Substitutions in a minibinder against a Lactobacillaceae transposase family protein

The target is a transposase family protein from Lactobacillaceae, or possibly one domain of it: MDDSIKDALGITDTRVTFDEKFKQTHSEEITPKGVAYVWNLKLSYPMNCPNCKKRMNYNGTKTVIHQAIPTGTKLNFFRIRKQKYLCKYCGNTEIAMLKDVTALYSFSLTPDQQEANH

The starting binder is: NRRIRRQALYVRQYLIPVAWDLLSVEAGTAKFAKTPAERARQRAILRRNLSEGLARLRRLERLQ

The predicted pose of the binder on its target:
């Protein structure tokens, strides 16, 4: 993923990449709320179990959708496939955690969210 | 500063379509740049706009 593209999208987590599962890294999708830009992203990194300190196994993925800054008349979304993890020694499970998630929501907030960002 | 945060928002709102168009030109799917010459010209313009916009955004973010 080009660092300039990542910067333009406001993605500060260096571990986020375009999801190779998709042939198109970015697509327009028609939703009930209008036409949306959708960016197909992945978040996966080596993780050690916080309990056992041993390397965790990959254990499937979970896809989440974060709304980003709308652009003109189009909605803008990040579709992020997050790595899930399992510790084979103690059974602990984890899901990849995106850094700085607050930046993804800062511009389409309710009054309460706007106050929290000021 | 509320004014600085608002300006940074506007710059990023500009940058997202620039990034979208740049990736579309690179993938050969941009409707506004169908020939190799058009793609090369638009790629150069879009990369310049992206670089300049990011520099402006970084300056605004340092002021916050």
């Amino acid at each position: 993923m080009d660092d300039s593209i990542k910067d333009a999208l406001g993605i500060t987590d260096t571990r986020v990449t375009f999801d190779e599962k998709f042939k198109q890294t970015h697509s327009e999708e028609i939703t009930p709320k209008g036409v949306a830009y959708v960016w197909n992203l992945k978040l996966s990194y080596p993780m050690n179990c916080p309990n056992c300190k041993k390397r965790m196994n990959y254990n499937g993925t979970k896809t989440v959708i974060h709304q980003a800054i709308p652009t003109g008349t189009k909605l803008n979304f990040f579709r992020i496939r997050k790595q899930k993890y399992l510790c084979k020694y103690c059974g602990n499970t984890e899901i990849a955690m995106l850094k700085d998630v607050t930046a993804l929501y800062s511009f389409s907030l309710t009054p309460d969210q706007q106050e929290a960002n000021h | 500063n509320r004014r600085i945060r608002r300006q940074a928002l506007y710059v990023r709102q500009y940058l997202i379509p620039v990034a979208w168009d740049l990736l579309s030109v690179e993938a050969g799917t941009a409707k506004f740049a169908k020939t190799p010459a058009e793609r090369a010209r638009q790629r150069a313009i879009l990369r310049r706009n992206l670089s300049e916009g990011l520099a402006r955004l970084r300056r605004l973010e340092r002021l916050q």

All structures and effects described here come from calculation, and none is measured in an experiment.

Problem. What happens when Leu54, in the binder's second helix, is changed to Asn?

Solution. There is a predicted gain, and this mutant becomes the parent. Leu54 rests against target Ser4, Asp7 and Ala8, whereas Asn hydrogen bonds to the backbone of Ser4. A small amide may suit this partly polar helix surface better, although contacts also change elsewhere.

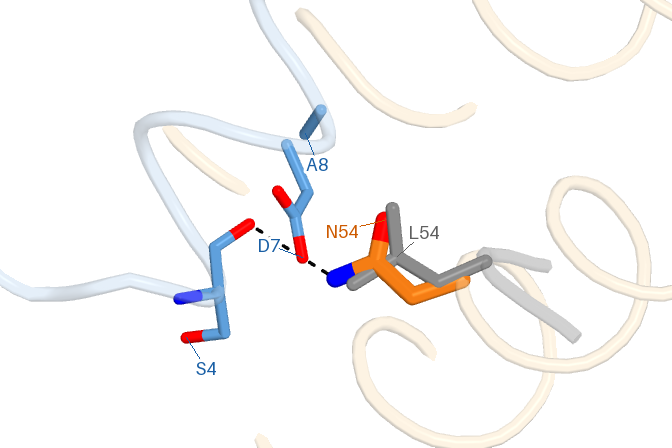
Leu54 to Asn, with the old side chain gray, the new one orange, and target Ser4, Asp7 and Ala8 blue. Here and below, any dashes link polar atoms that lie close in one sampled model; the text follows the consensus of the predictions, so the two can differ.

Problem. How does the binder respond to Leu9 to Arg, Val18 to Ile and Asn54 back to Leu?

Solution. A large loss is predicted, so the parent stays. Arg9 still touches target Ile69, and neither residue at position 18 makes steady contact. Leu54 gives up the hydrogen bond to target Ser4 and the binder shifts, but no single substitution can be blamed.

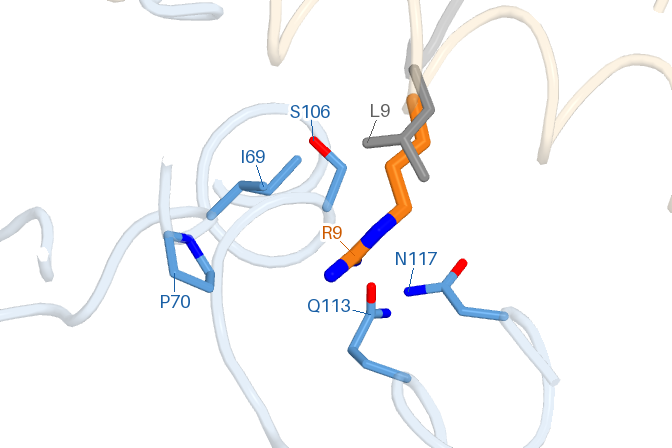
Leu9 to Arg, with target Ile69, Pro70 and Asn117.

Problem. What follows from changing binder Leu9 to Asn and Leu23 to Ile?

Solution. The calculation strongly disfavors the pair and finds no reliable binding arrangement. In the parent, Leu9 touches target Ile69, while Leu23 nestles among target Ile5, Phe18, His26 and Trp39. Either added polarity at the first site or altered branching at the second could be responsible.

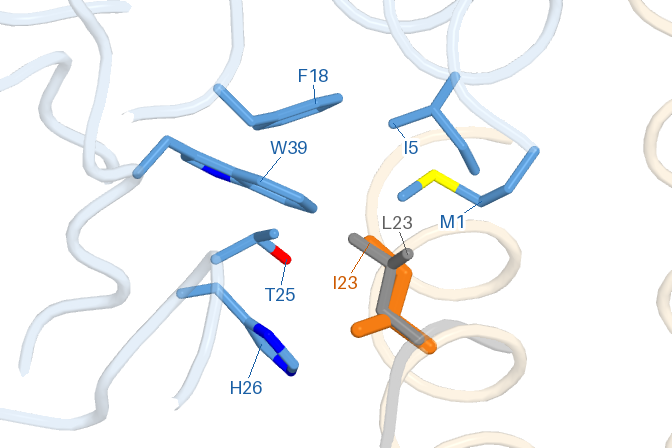
Leu23 to Ile, with target Ile5, Phe18, His26 and Trp39.

Problem. Suppose binder Leu23 alone is changed to Tyr. What is the effect?

Solution. It is predicted to be strongly deleterious, and the binder can no longer be placed with confidence. The largely nonpolar pocket around target Phe18 and Trp39 probably fits leucine too closely to accept a rigid ring and its hydroxyl.

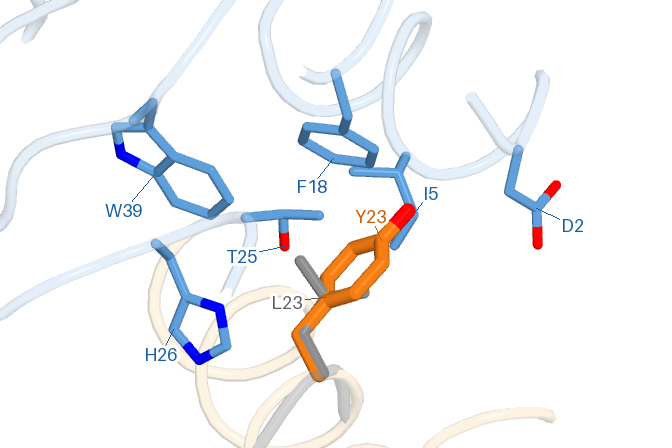
Leu23 to Tyr, overlaid on the parent's pose, with target Ile5, Phe18, His26 and Trp39.

Problem. How does Trp20 to Asn, in the binder's first helix, fare?

Solution. It brings a large predicted loss and leaves the binding mode uncertain. Trp20 lies across the target's strands, touching His26, Ser27, Glu28, Tyr37 and Trp39. Asn is presumably too small and polar to cover that surface.

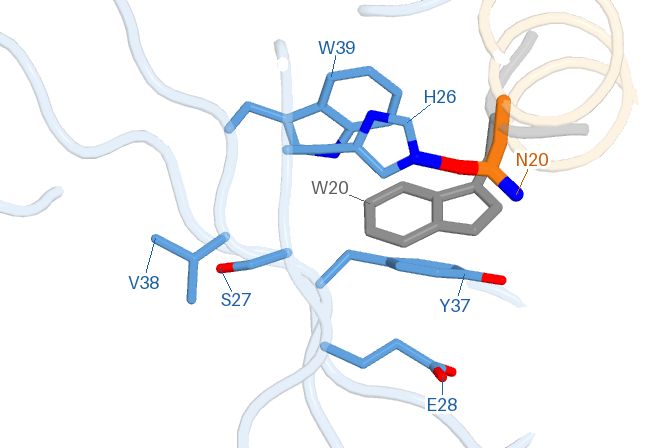
Trp20 to Asn, with target His26, Glu28, Tyr37 and Trp39.

Problem. What about Leu15 to Ile, Leu23 to Ile and Leu50 to Phe together?

Solution. This mutant is heavily disfavored, with no dependable model of the complex. The parent's Leu15 touches target Ala8, Leu23 fills its pocket, and Leu50 meets target Ser4. Both mutants containing Ile23 fare badly, which makes it suspect, though neither isolates it.

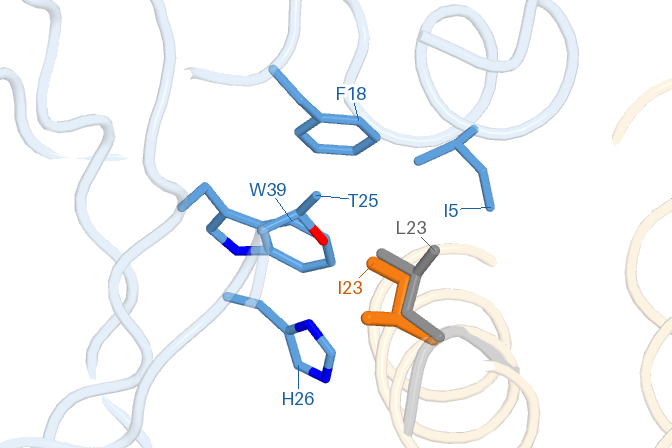
Leu23 to Ile, overlaid on the parent's pose, with target Ile5, Phe18 and Trp39.

Problem. What does changing binder Trp20 to Phe do?

Solution. The calculation favors it, and it is carried forward. Phe keeps tryptophan's partners and adds a backbone hydrogen bond with target His26. Binder Ile16 now reaches target Tyr37 and Asn76, and binder Pro17 also meets Tyr37. The smaller ring may let the helix settle closer while still covering the strands.

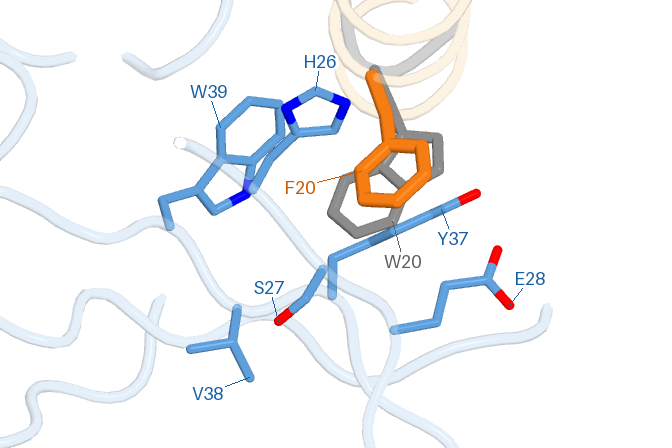
Trp20 to Phe, with target His26, Glu28, Tyr37 and Trp39.

Problem. What is expected when binder Ala27 becomes Glu?

Solution. The substitution is predicted to be neutral and is not kept. Ala makes no steady contact, while Glu touches target Thr25 and hydrogen bonds to its side chain and backbone. These bonds may do little more than replace bonds to water.

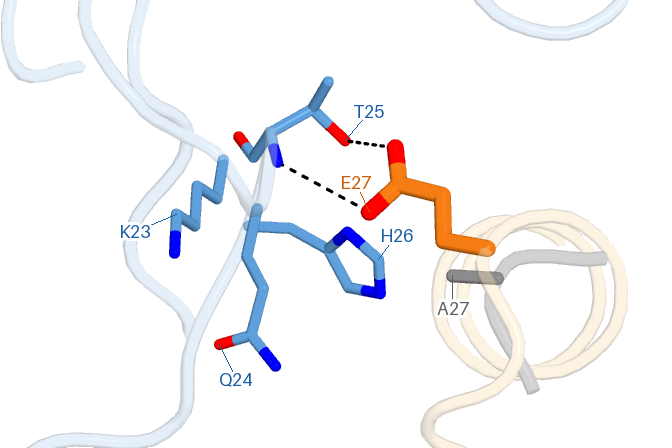
Ala27 to Glu, with target Gln24, Thr25 and His26.

Problem. How does the binder take Gln13 to Ile?

Solution. The predicted loss is large, and no convincing complex emerges. Gln13 hydrogen bonds to the backbone of Pro70 in a target loop. An isoleucine side chain cannot do this, which may remove an anchor for the first helix.

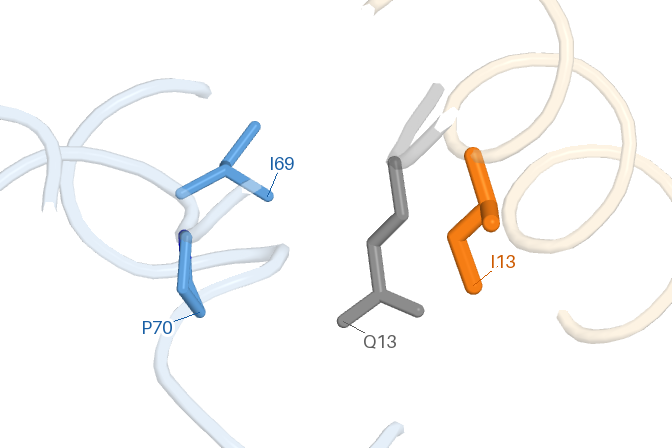
Gln13 to Ile, with target Ile69 and Pro70.

Problem. What is the effect of Arg2 to Pro, at the start of the binder?

Solution. Essentially no change is predicted, and the parent stands. Arg2 touches target Asn117 and Pro has no steady partner, so that contact appears dispensable. Proline is also commonly tolerated in the first turn of a helix.

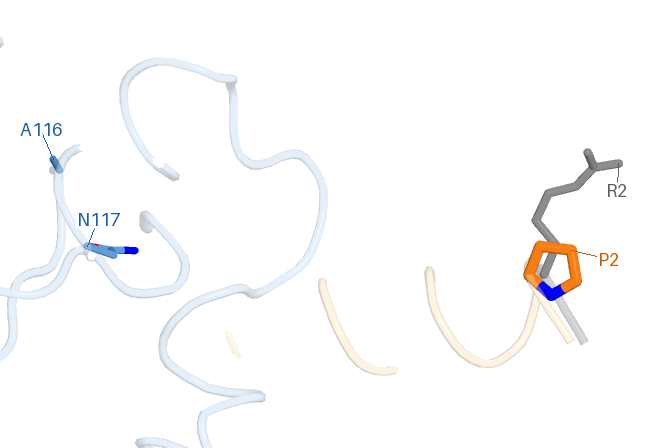
Arg2 to Pro, with target Ala116 and Asn117.

Problem. What comes of changing binder Ile16 to Leu and Leu50 to His?

Solution. Together they are predicted to be highly deleterious, leaving the binder's position unresolved. The parent's Ile16 fits among target Tyr37, Ile69, Thr71 and Asn76, and Leu50 lies against target Ser4. Either a reshaped side chain at 16 or a polar ring at 50 might spoil the fit.

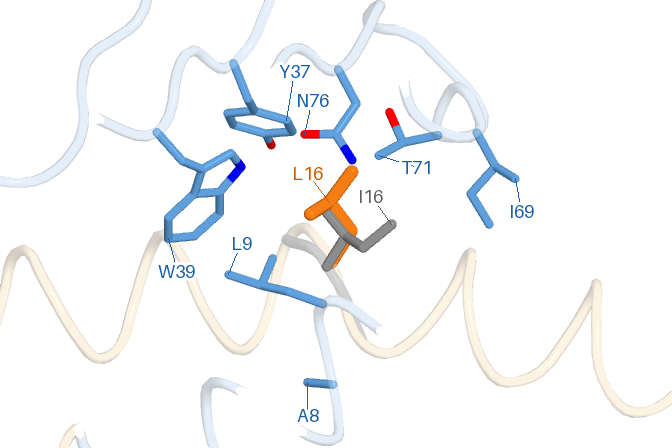
Ile16 to Leu, overlaid on the parent's pose, with target Tyr37, Ile69, Thr71 and Asn76.

Problem. How do Val11 to Thr, Ala27 to Glu and Leu50 to Val act in combination?

Solution. They are predicted to be beneficial, and all three enter the parent. Position 11 makes no steady contact before or after, Glu27 again bonds to target Thr25, and Val50 still touches target Ser4. Binder Leu22 now meets target Ile5, and Asn54 meets target Asp7 and Ala8, while binder Leu9 and Pro17 lose contacts. Glu27 alone was neutral, so the other substitutions probably contribute, but their shares are unknown.

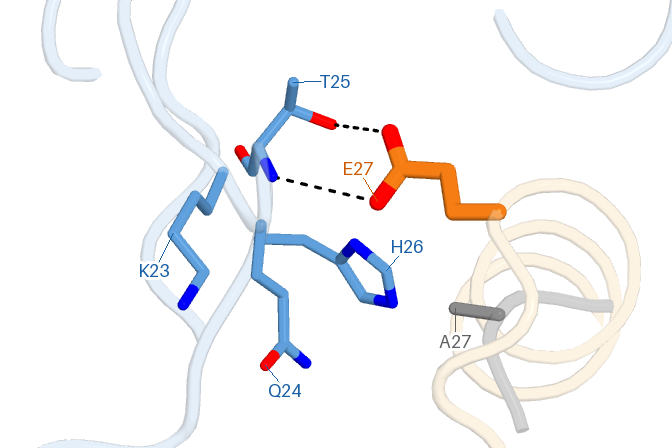
Ala27 to Glu, with target Gln24, Thr25 and His26.

Problem. What happens when binder Ala19 is replaced by Leu?

Solution. The calculation strongly disfavors it. Ala only grazes target Ile5, Ala8 and Trp39, whereas Leu presses against target Ile5, Leu9 and Trp39. However, binder Arg12 loses its hydrogen bond to target Ala8, and binder Leu22 and Leu23 each lose a contact. The extra bulk seems to wedge its neighbors away from the target.

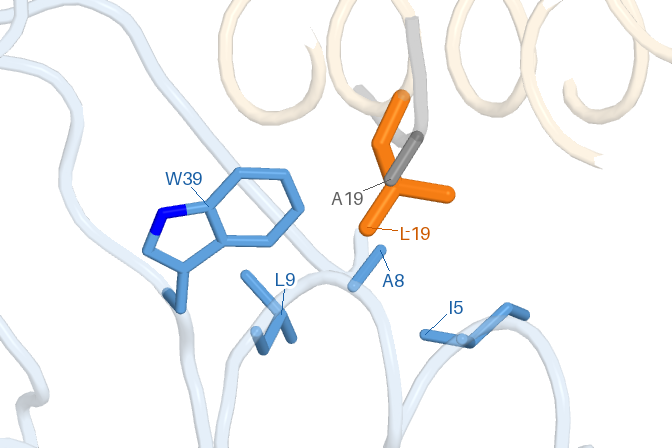
Ala19 to Leu, with target Ile5, Ala8, Leu9 and Trp39.

Problem. How does Ile16 to Asp affect the binder?

Solution. A large predicted loss results, with no trustworthy docking arrangement. Ile16 sits against target Tyr37, Thr71 and Asn76. Asp would offer less nonpolar surface and probably bury a charge without a compensating partner.

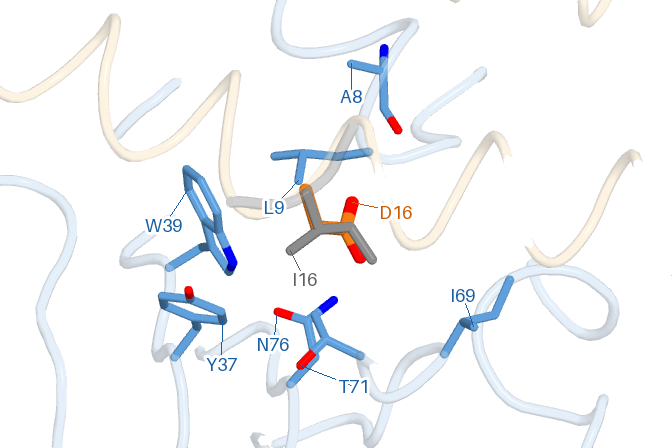
Ile16 to Asp, overlaid on the parent's pose, with target Tyr37, Thr71 and Asn76.

Problem. What if binder Arg12 becomes Met and Phe20 becomes Asn?

Solution. The mutant is strongly disfavored and cannot be positioned reliably. Met cannot reproduce the hydrogen bonds from Arg12 to the backbone of target Asp7 and Ala8, and Asn lacks the ring that covers the strands. Since Asn20 was already damaging alone, this says little about Met12.

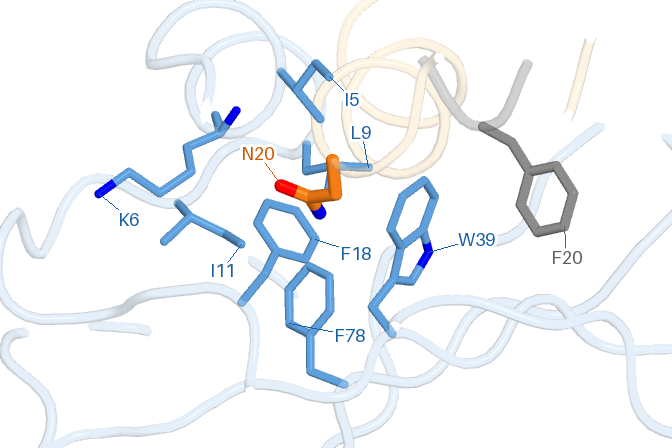
Phe20 to Asn, overlaid on the parent's pose, with target Ile5, Phe18 and Trp39.

Problem. What results from Gln13 to Tyr together with Leu22 to Val?

Solution. A loss is predicted, and the parent is retained. Tyr13 rests on target Pro70 without glutamine's hydrogen bond, while Val22 keeps the contact with target Ile5. The missing bond is a plausible cause, as with Ile13, but Val22 and shifts elsewhere may also matter.

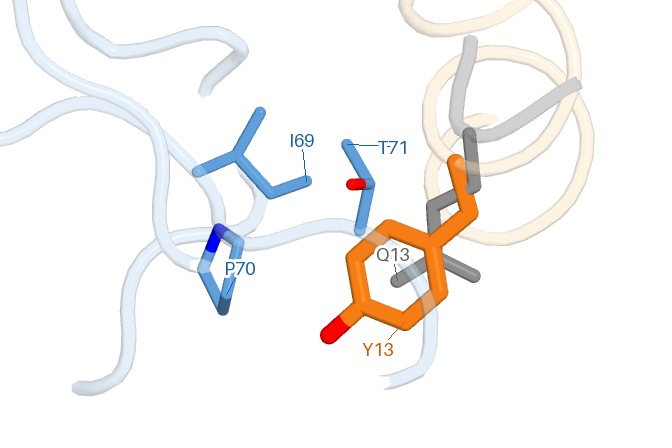
Gln13 to Tyr, with target Ile69, Pro70 and Thr71.

Problem. What does binder Phe20 to Tyr do?

Solution. It is predicted to be neutral, so Phe stays. Tyr preserves the ring's contacts and adds a hydrogen bond to the backbone of target Glu28. Aromatic coverage appears to matter more here than an extra polar bond.

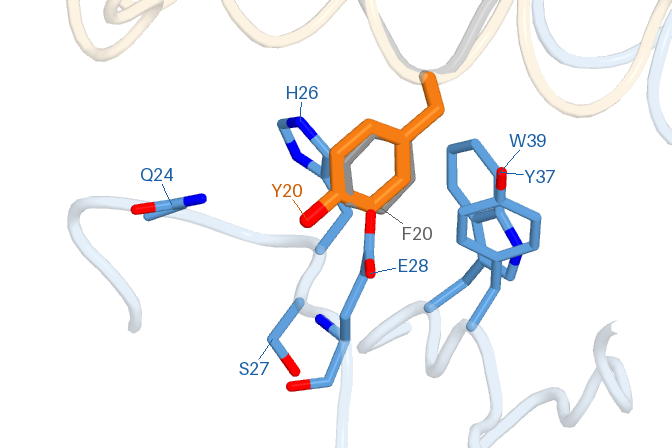
Phe20 to Tyr, with target His26, Glu28, Tyr37 and Trp39.

Problem. How does the binder respond to Glu27 to Arg with Arg47 to Glu?

Solution. There is a predicted gain, and both substitutions are kept. Position 27 trades its hydrogen bonds to target Thr25 for salt bridges with target Asp2 and Glu20. Arg47 has no steady partner in the parent, and Glu47 only brushes target Met1. Charge pairing is an attractive explanation, though Arg27 is never tested alone.

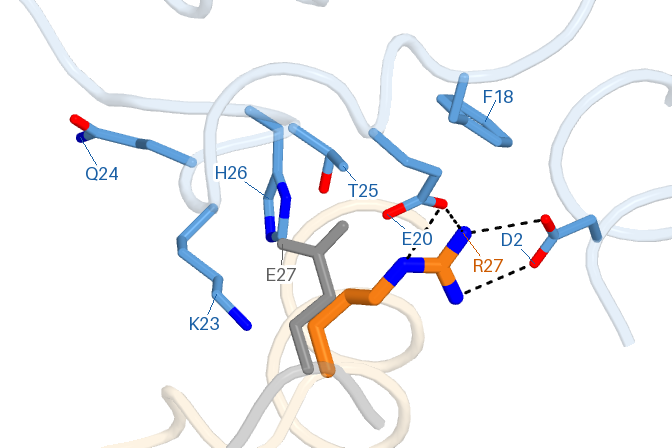
Glu27 to Arg, with target Asp2, Glu20 and Thr25.

This mutant is the best overall, strongly favored over the starting binder and with a confidently predicted interface. It carries Val11 to Thr, Trp20 to Phe, Ala27 to Arg, Arg47 to Glu, Leu50 to Val and Leu54 to Asn.

Its sequence is: NRRIRRQALYTRQYLIPVAFDLLSVERGTAKFAKTPAERARQRAILERNVSEGNARLRRLERLQ

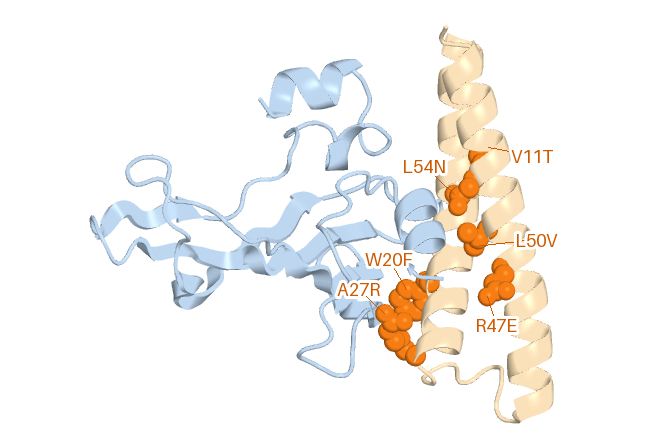
The final complex, with the target pale blue, the binder pale orange, and side chains that differ from the start as orange spheres.

What, then, does this target want? The predictions favor a first helix with a closely fitted nonpolar face: Ile16 against target Tyr37 and Thr71, a small Ala19, Phe or Tyr at 20 across the strands, and Leu23 in the pocket by target Phe18 and Trp39. Around this face, the favored design uses Arg12, Gln13 and the second helix's Asn54 to hydrogen bond to the target's backbone. It also places Arg27 by target Asp2 and Glu20, and Val50 by target Ser4, although these two are supported only in combinations.

The predictions argue against added bulk at binder positions 19 and 23, Asp at 16, Asn at 20, and giving up the hydrogen bond at 13. Extra contacts bring no assured gain, especially when they come at the expense of their neighbors' fit.